User: An arginine on a target loop, met by two acidic binder side chains, marks this site on a RING-type domain-containing protein from rosids.

The target sequence is: MDGPPGNDCCAICHGHFNIACQANCSHWFCGDCIMLVWHHGSVLQPCKCPLCRRQITLLVPGEASLRERNDPNVAEVLGKIERYNHLFGGNTSSLVQPDPHQKATAKTRTEL

The starting 72-residue minibinder is: SPAEEELRRLARTMARQIEEDPELSRAERERYIEVFRRYAEGYGFSSEFIERIIREMERAIEALERRRRRRQ

How do they fit together?

Reply: All structures here are predictions, and every binding outcome is calculated from them, not measured. The arginine is target Arg54, which forms salt bridges with binder Asp21 and Glu28. The binder's first helix lies along target Thr57, Leu58, Gly89 and Gly90, while its second covers target Gln22 to Ser26 and Val60.

User: What does Thr13→Leu/Glu41→Arg do to the starting binder?

Reply: Thr13, in the first helix, only grazes target Gly90, and Glu41, in the second, has no steady partner. Computed binding goes up sharply, making this variant the baseline for further mutations. The pose shifts, Leu13 rests against target Thr57 and Gly89, and Arg41 brushes target Asp2. Binder Arg38 trades its salt bridge to target Asp2 for contacts with target Trp28 and the Val60 backbone. Leucine's nonpolar bulk may fill a gap, though neither mutation is tested alone.

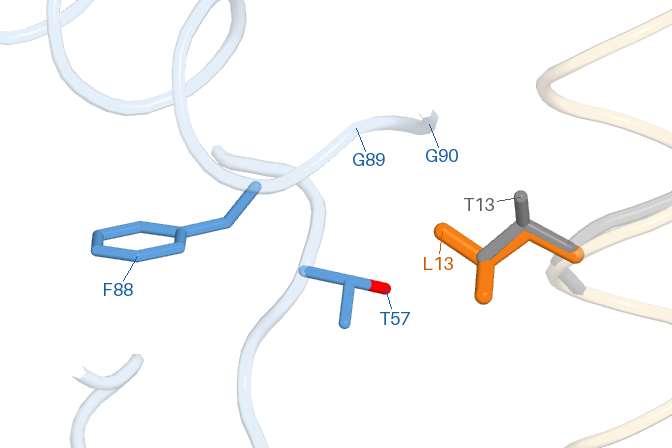
Thr13→Leu near target Thr57, Gly89 and Gly90, with the old binder overlaid on the new pose, the old side chain gray, the new one orange and target residues blue. In every panel, a dashed line is a polar contact in that particular model; the text goes by what most predictions agree on, which may be fewer bonds.

User: What about Leu24→Asp/Gly44→His?

Reply: Both sit in binder loops, where Leu24 leans on target Arg54 and Gly44 has no lasting contact. Computed binding goes down steeply, and no reliable pose emerges. Lost nonpolar packing or lost glycine flexibility could be responsible.

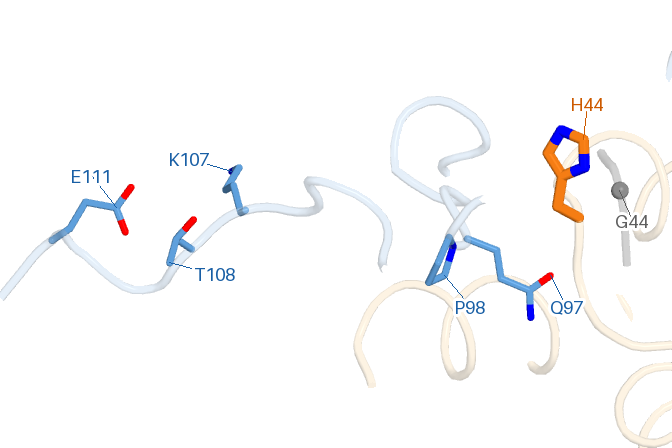
Gly44→His with target Gln97, Pro98, Lys107, Thr108 and Glu111.

User: And Tyr39→Gly/Tyr43→Leu?

Reply: In the second helix, Tyr39 covers target Leu58 and Val60, while Tyr43 skims target Glu82. With this pair, computed binding goes down. Gly39 hardly reaches Val60, and Leu43 has no steady contact. Uncovering the hydrophobic patch is a plausible cost, and glycine may also loosen the helix.

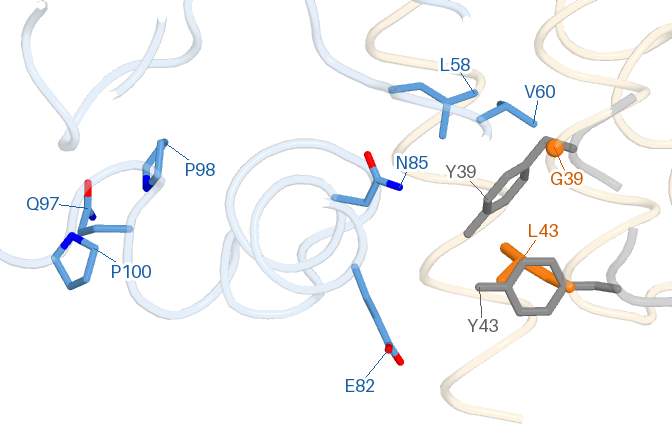
Tyr39→Gly/Tyr43→Leu with target residues including Leu58, Val60 and Glu82.

User: How does Glu6→Arg fare?

Reply: Glu6, early in the first helix, lies against target Thr92. Computed binding goes up, and Arg6 joins Leu13 and Arg41 in the baseline. It only brushes target Gly90, but binder Arg9 gains a hydrogen bond to that glycine's backbone, so the benefit may be indirect.

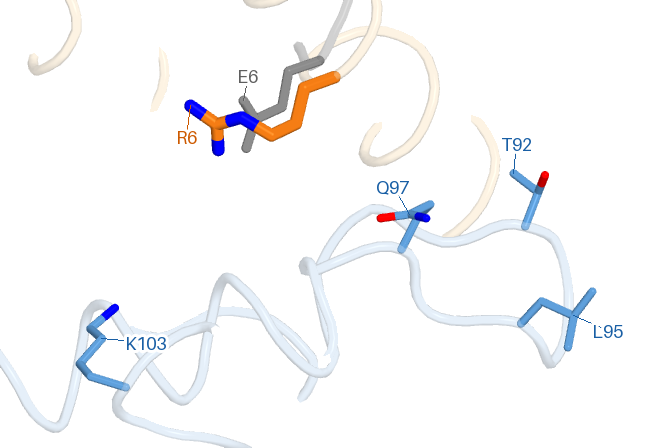
Glu6→Arg with target Thr92, Leu95, Gln97 and Lys103.

User: What happens with Tyr32→Asn?

Reply: Tyr32 spans target Asn24, Cys25 and Arg54 from the second helix. Computed binding goes down. Asn32 keeps only Cys25, and binder Leu13 and Gln17 lose some packing, although binder Val35 now reaches target Val60. A small amide probably cannot cover the surface the ring does.

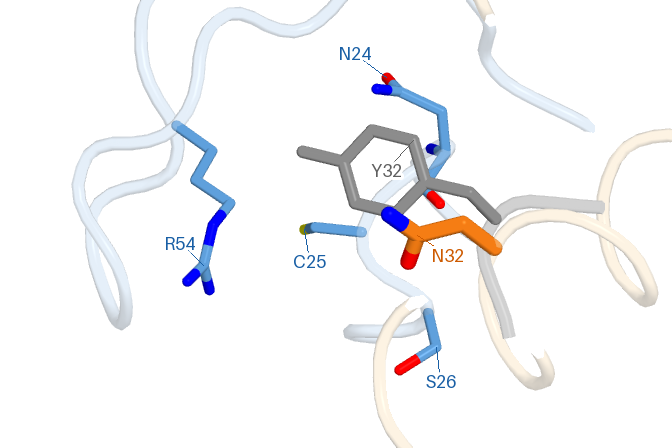
Tyr32→Asn among target Asn24, Cys25, Ser26 and Arg54.

User: And Arg31→Glu/Phe49→Tyr?

Reply: Arg31, in the second helix, rests on target Ser26, while Phe49, in the third, has no regular target contact. Here computed binding goes down. Glu31 keeps the packing and adds a hydrogen bond to Ser26, and Tyr49 stays unengaged, so the contacts don't explain the loss.

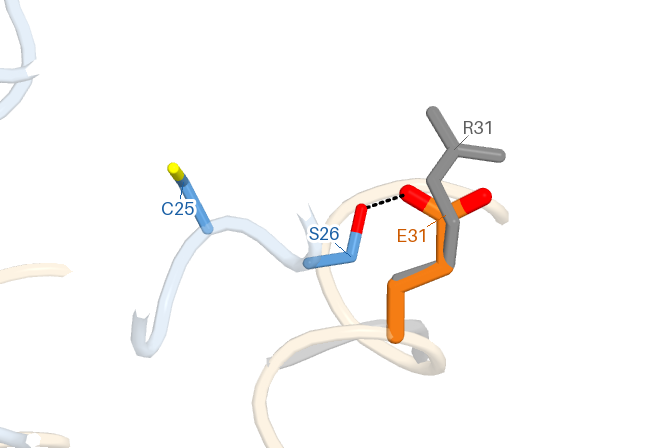
Arg31→Glu beside target Cys25 and Ser26.

User: What does Leu24→Phe do?

Reply: It replaces the loop leucine lying against target Arg54, and computed binding goes down a long way. Phe24 still meets Arg54, but binder Tyr32 loses that contact while gaining a hydrogen bond to target Asn24, and binder Leu13 leaves target Gly89. The larger ring may disturb its neighbours' fit around the arginine.

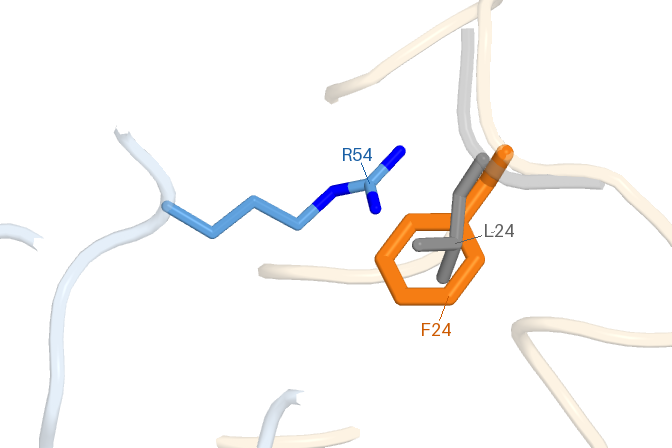
Leu24→Phe next to target Arg54.

User: How about Leu13→Glu/Val35→Ile?

Reply: Leu13 touches target Thr57 and Gly89, and Val35 nestles among target Gln22, Asn24 and Ser26. Computed binding goes down heavily, with no trustworthy pose to inspect. Burying a charge at binder position 13 or crowding position 35 could each contribute.

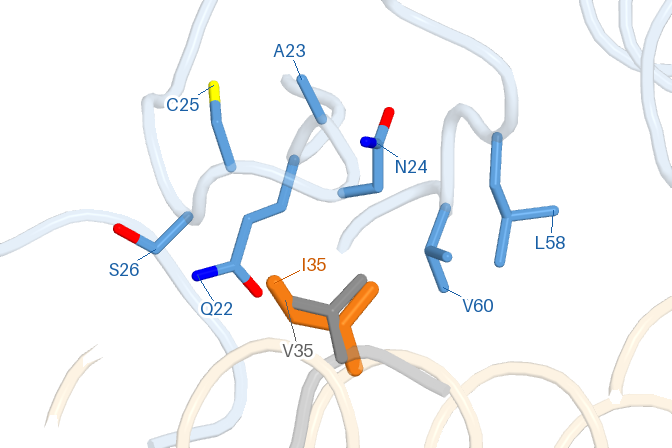
Val35→Ile with target residues including Gln22, Asn24 and Ser26.

User: And Gln17→Glu/Tyr32→Asn?

Reply: Gln17, in the first helix, hydrogen-bonds to target Thr57 and the Gln55 backbone, while Tyr32 covers target Asn24, Cys25 and Arg54. Computed binding goes down sharply. Glu17 hydrogen-bonds to Asn24 instead, and Asn32 bonds to Arg54 and the backbone of Asn24 and Cys25, but both salt bridges to Arg54 disappear. The new bonds apparently cannot replace the original network.

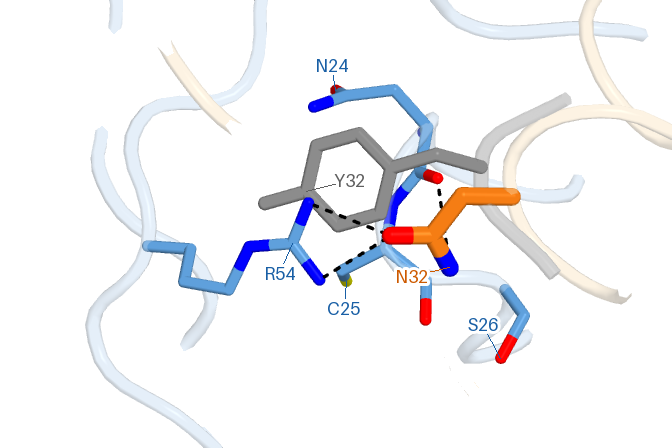
Tyr32→Asn in this paired variant, with target Asn24, Cys25, Ser26 and Arg54.

User: What comes of Arg16→Tyr/Arg31→His?

Reply: Arg16, in the first helix, has no steady target partner, and Arg31 touches target Ser26. Computed binding goes down by a wide margin. His31 still touches Ser26 and Tyr16 gains nothing, leaving the cause unclear. Both variants at position 31 remove positive charge, which might matter, but each carries another mutation.

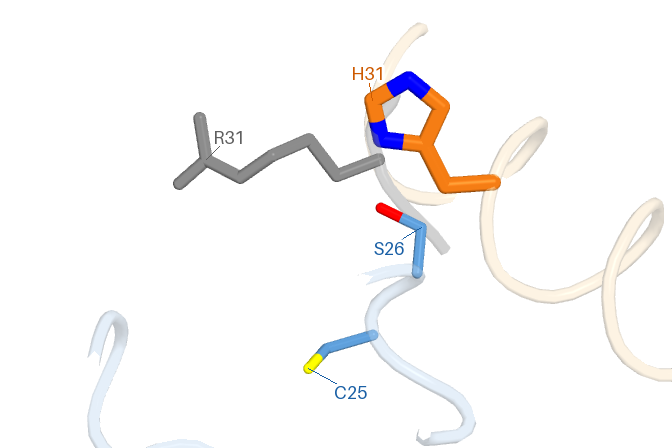
Arg31→His beside target Cys25 and Ser26.

User: What about Gln17→Thr?

Reply: Gln17 lies against target Thr57 and bonds to it and to the target's Gln55 backbone. With threonine there, computed binding goes down steeply. Thr17 holds no stable contact, and the pose shifts. Though polar, it is probably too short to reach those partners.

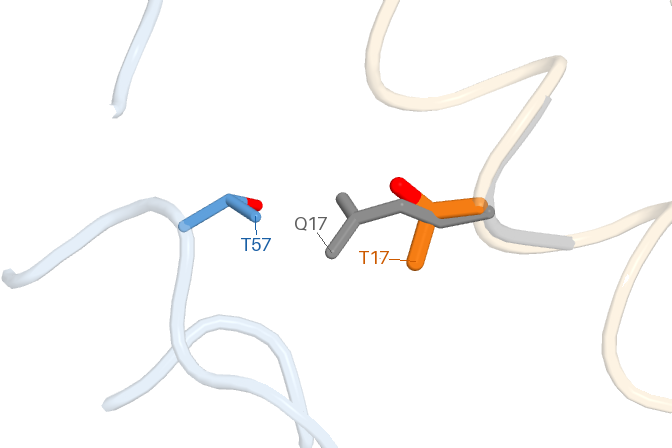
Gln17→Thr near target Thr57, with the old binder overlaid on the new pose.

User: And Gln17→Glu/Glu28→Gln?

Reply: Gln17 links target Gln55 and Thr57, and Glu28, in the second helix, pairs with target Arg54. Computed binding goes down greatly. Glu17 keeps Thr57 but loses the Gln55 backbone bond, and Gln28 only grazes Arg54. Shapes hardly change, so the likely costs are a lost hydrogen-bond donor at 17 and a lost charge at 28.

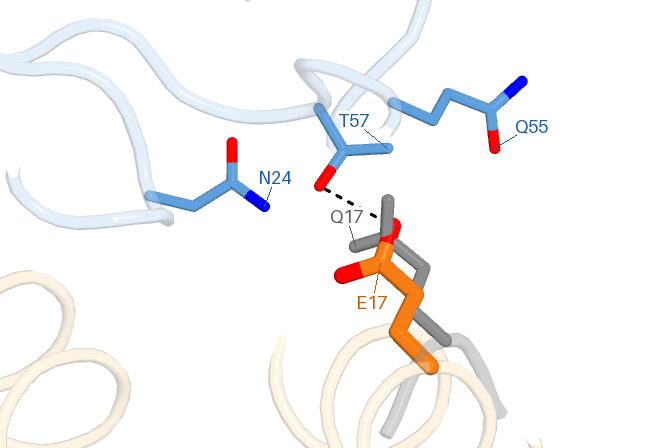
Gln17→Glu with target Asn24, Gln55 and Thr57.

User: How does Leu10→Glu/Glu23→Gln fare?

Reply: Leu10, in the first helix, sits against target Leu58 and Gly89, and the binder loop's Glu23 skims target Arg54. Computed binding goes down substantially. Glu10 retains only Gly89, while the Gln23 backbone hydrogen-bonds to Arg54. A carboxylate probably suits the nonpolar Leu58 poorly, although its effect isn't isolated.

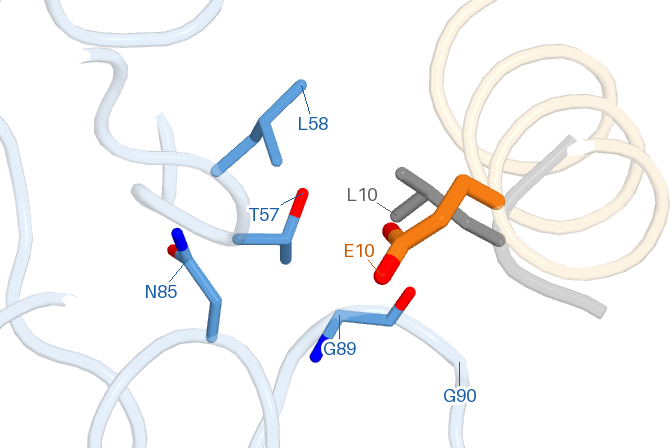
Leu10→Glu with target residues including Leu58, Asn85 and Gly89.

User: What does Met14→Arg/Gln17→Leu do?

Reply: Met14, in the first helix, lightly touches target Asn24 and Leu58, near Gln17's bonds to target Gln55 and Thr57. Computed binding goes down sharply. In a shifted pose, Arg14 bonds to Thr57 and meets Leu58, but Leu17 scarcely reaches Thr57. Binder Arg9 loses target Gly90, and binder Leu10 loses Leu58. Leucine's side chain cannot hydrogen-bond, and the arginine may displace its neighbours.

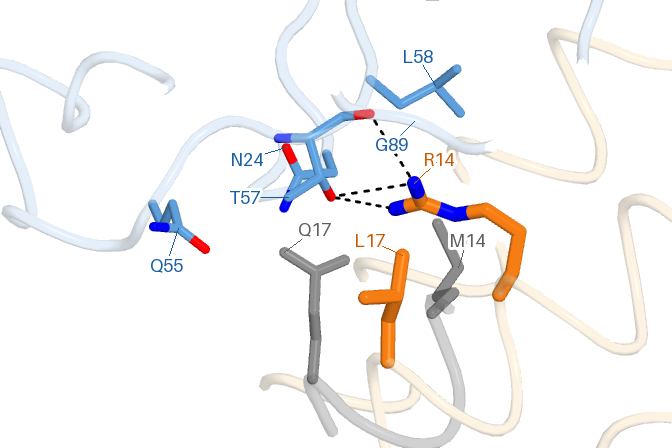
Met14→Arg/Gln17→Leu with target Asn24, Gln55, Thr57, Leu58 and Gly89.

User: And Leu10→Gln/Val35→Trp?

Reply: Leu10 contacts target Leu58 and Gly89, and Val35 contacts target Gln22, Asn24 and Ser26. Computed binding goes down a great deal, and the binder's placement becomes uncertain. Tryptophan may be too bulky for valine's niche, and glutamine too polar for leucine's.

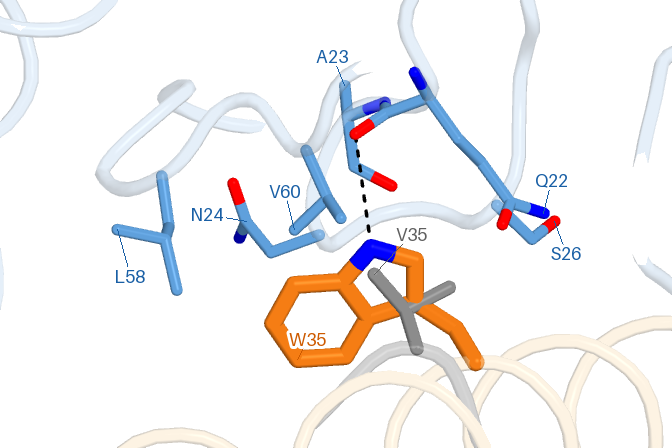
Val35→Trp with target residues including Gln22, Asn24, Ser26 and Val60.

User: What happens with Glu62→Arg?

Reply: Glu62, in the third helix, has no steady target contact. Computed binding stays about level, so the baseline keeps glutamate. Arg62 finds no partner either, which probably explains why the charge reversal is tolerated.

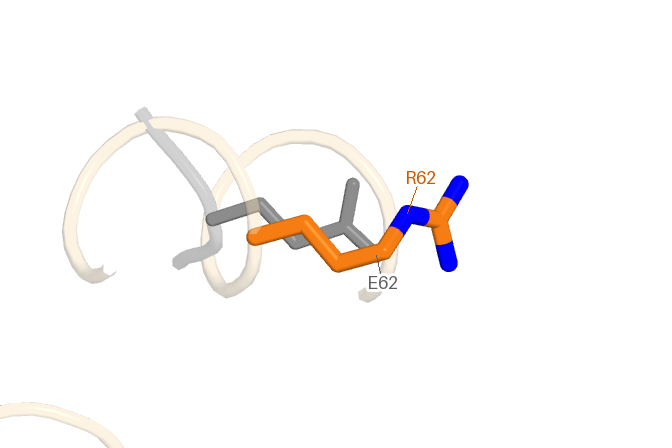
Glu62→Arg, with no target residue near enough to draw.

User: How about Leu13→Met/Arg38→Asp?

Reply: Leu13 rests on target Thr57 and Gly89. In the current baseline, the second helix's Arg38 forms a salt bridge with target Asp2, hydrogen-bonds to target Gln22 and the Pro61 backbone, and lies against target Trp28 and Val60. Computed binding goes down drastically, leaving no dependable pose. Aspartate probably lacks the reach and repels Asp2, though methionine may share the blame.

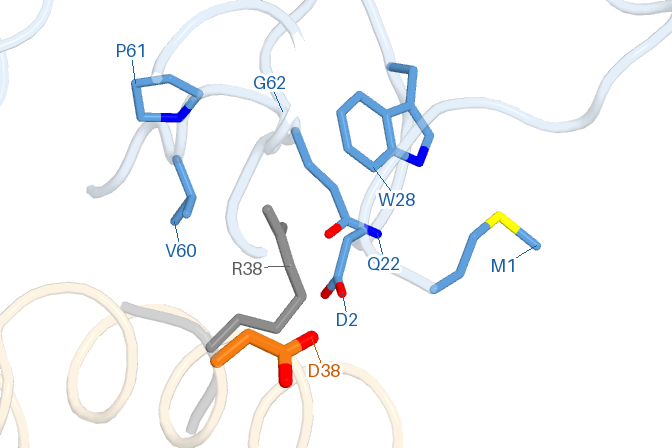
Arg38→Asp overlaid on the earlier design's pose, with target residues including Asp2, Gln22, Trp28, Val60 and Pro61.

User: Which design comes out best, and what does this target want?

Reply: The best carries Glu6→Arg/Thr13→Leu/Glu41→Arg, with a confidently predicted interface and computed binding far above the start.

Its sequence is: SPAEERLRRLARLMARQIEEDPELSRAERERYIEVFRRYARGYGFSSEFIERIIREMERAIEALERRRRRRQ

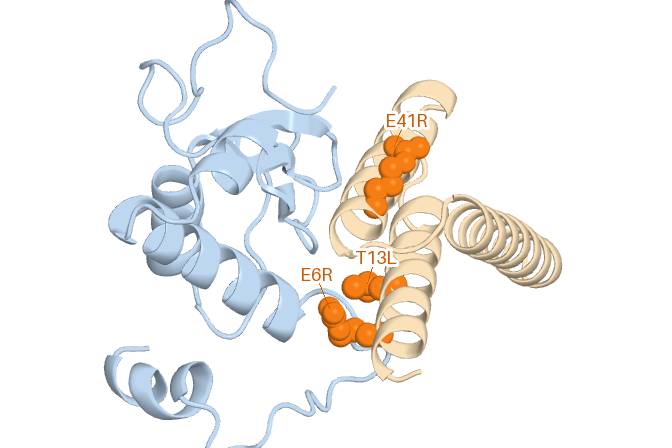
The final complex, with the target pale blue, the binder pale orange and side chains that differ from the start as orange spheres.

On the binder's first helix, the predictions favor leucines at 10 and 13 against target Thr57, Leu58 and Gly89, and a glutamine at 17 long enough to bond to target Gln55 and Thr57. They prefer arginine to glutamate at 6, possibly because it helps binder Arg9 engage target Gly90.

Around target Arg54, they favor the binder's acidic Asp21 and Glu28, with packing from Leu24 and the Tyr32 ring. The favored second helix also keeps Arg31 by target Ser26, a compact Val35, a long, positive Arg38 reaching target Asp2, and an aromatic Tyr39 over target Leu58 and Val60.

Single mutations argue against threonine at 17, phenylalanine at 24 and asparagine at 32. Paired mutations suggest, less firmly, avoiding acids at 10, 13, 17, 24, 31 and 38, extra bulk at 35 and glycine at 39. An added hydrogen bond is not enough to raise computed binding when existing packing or salt bridges are lost.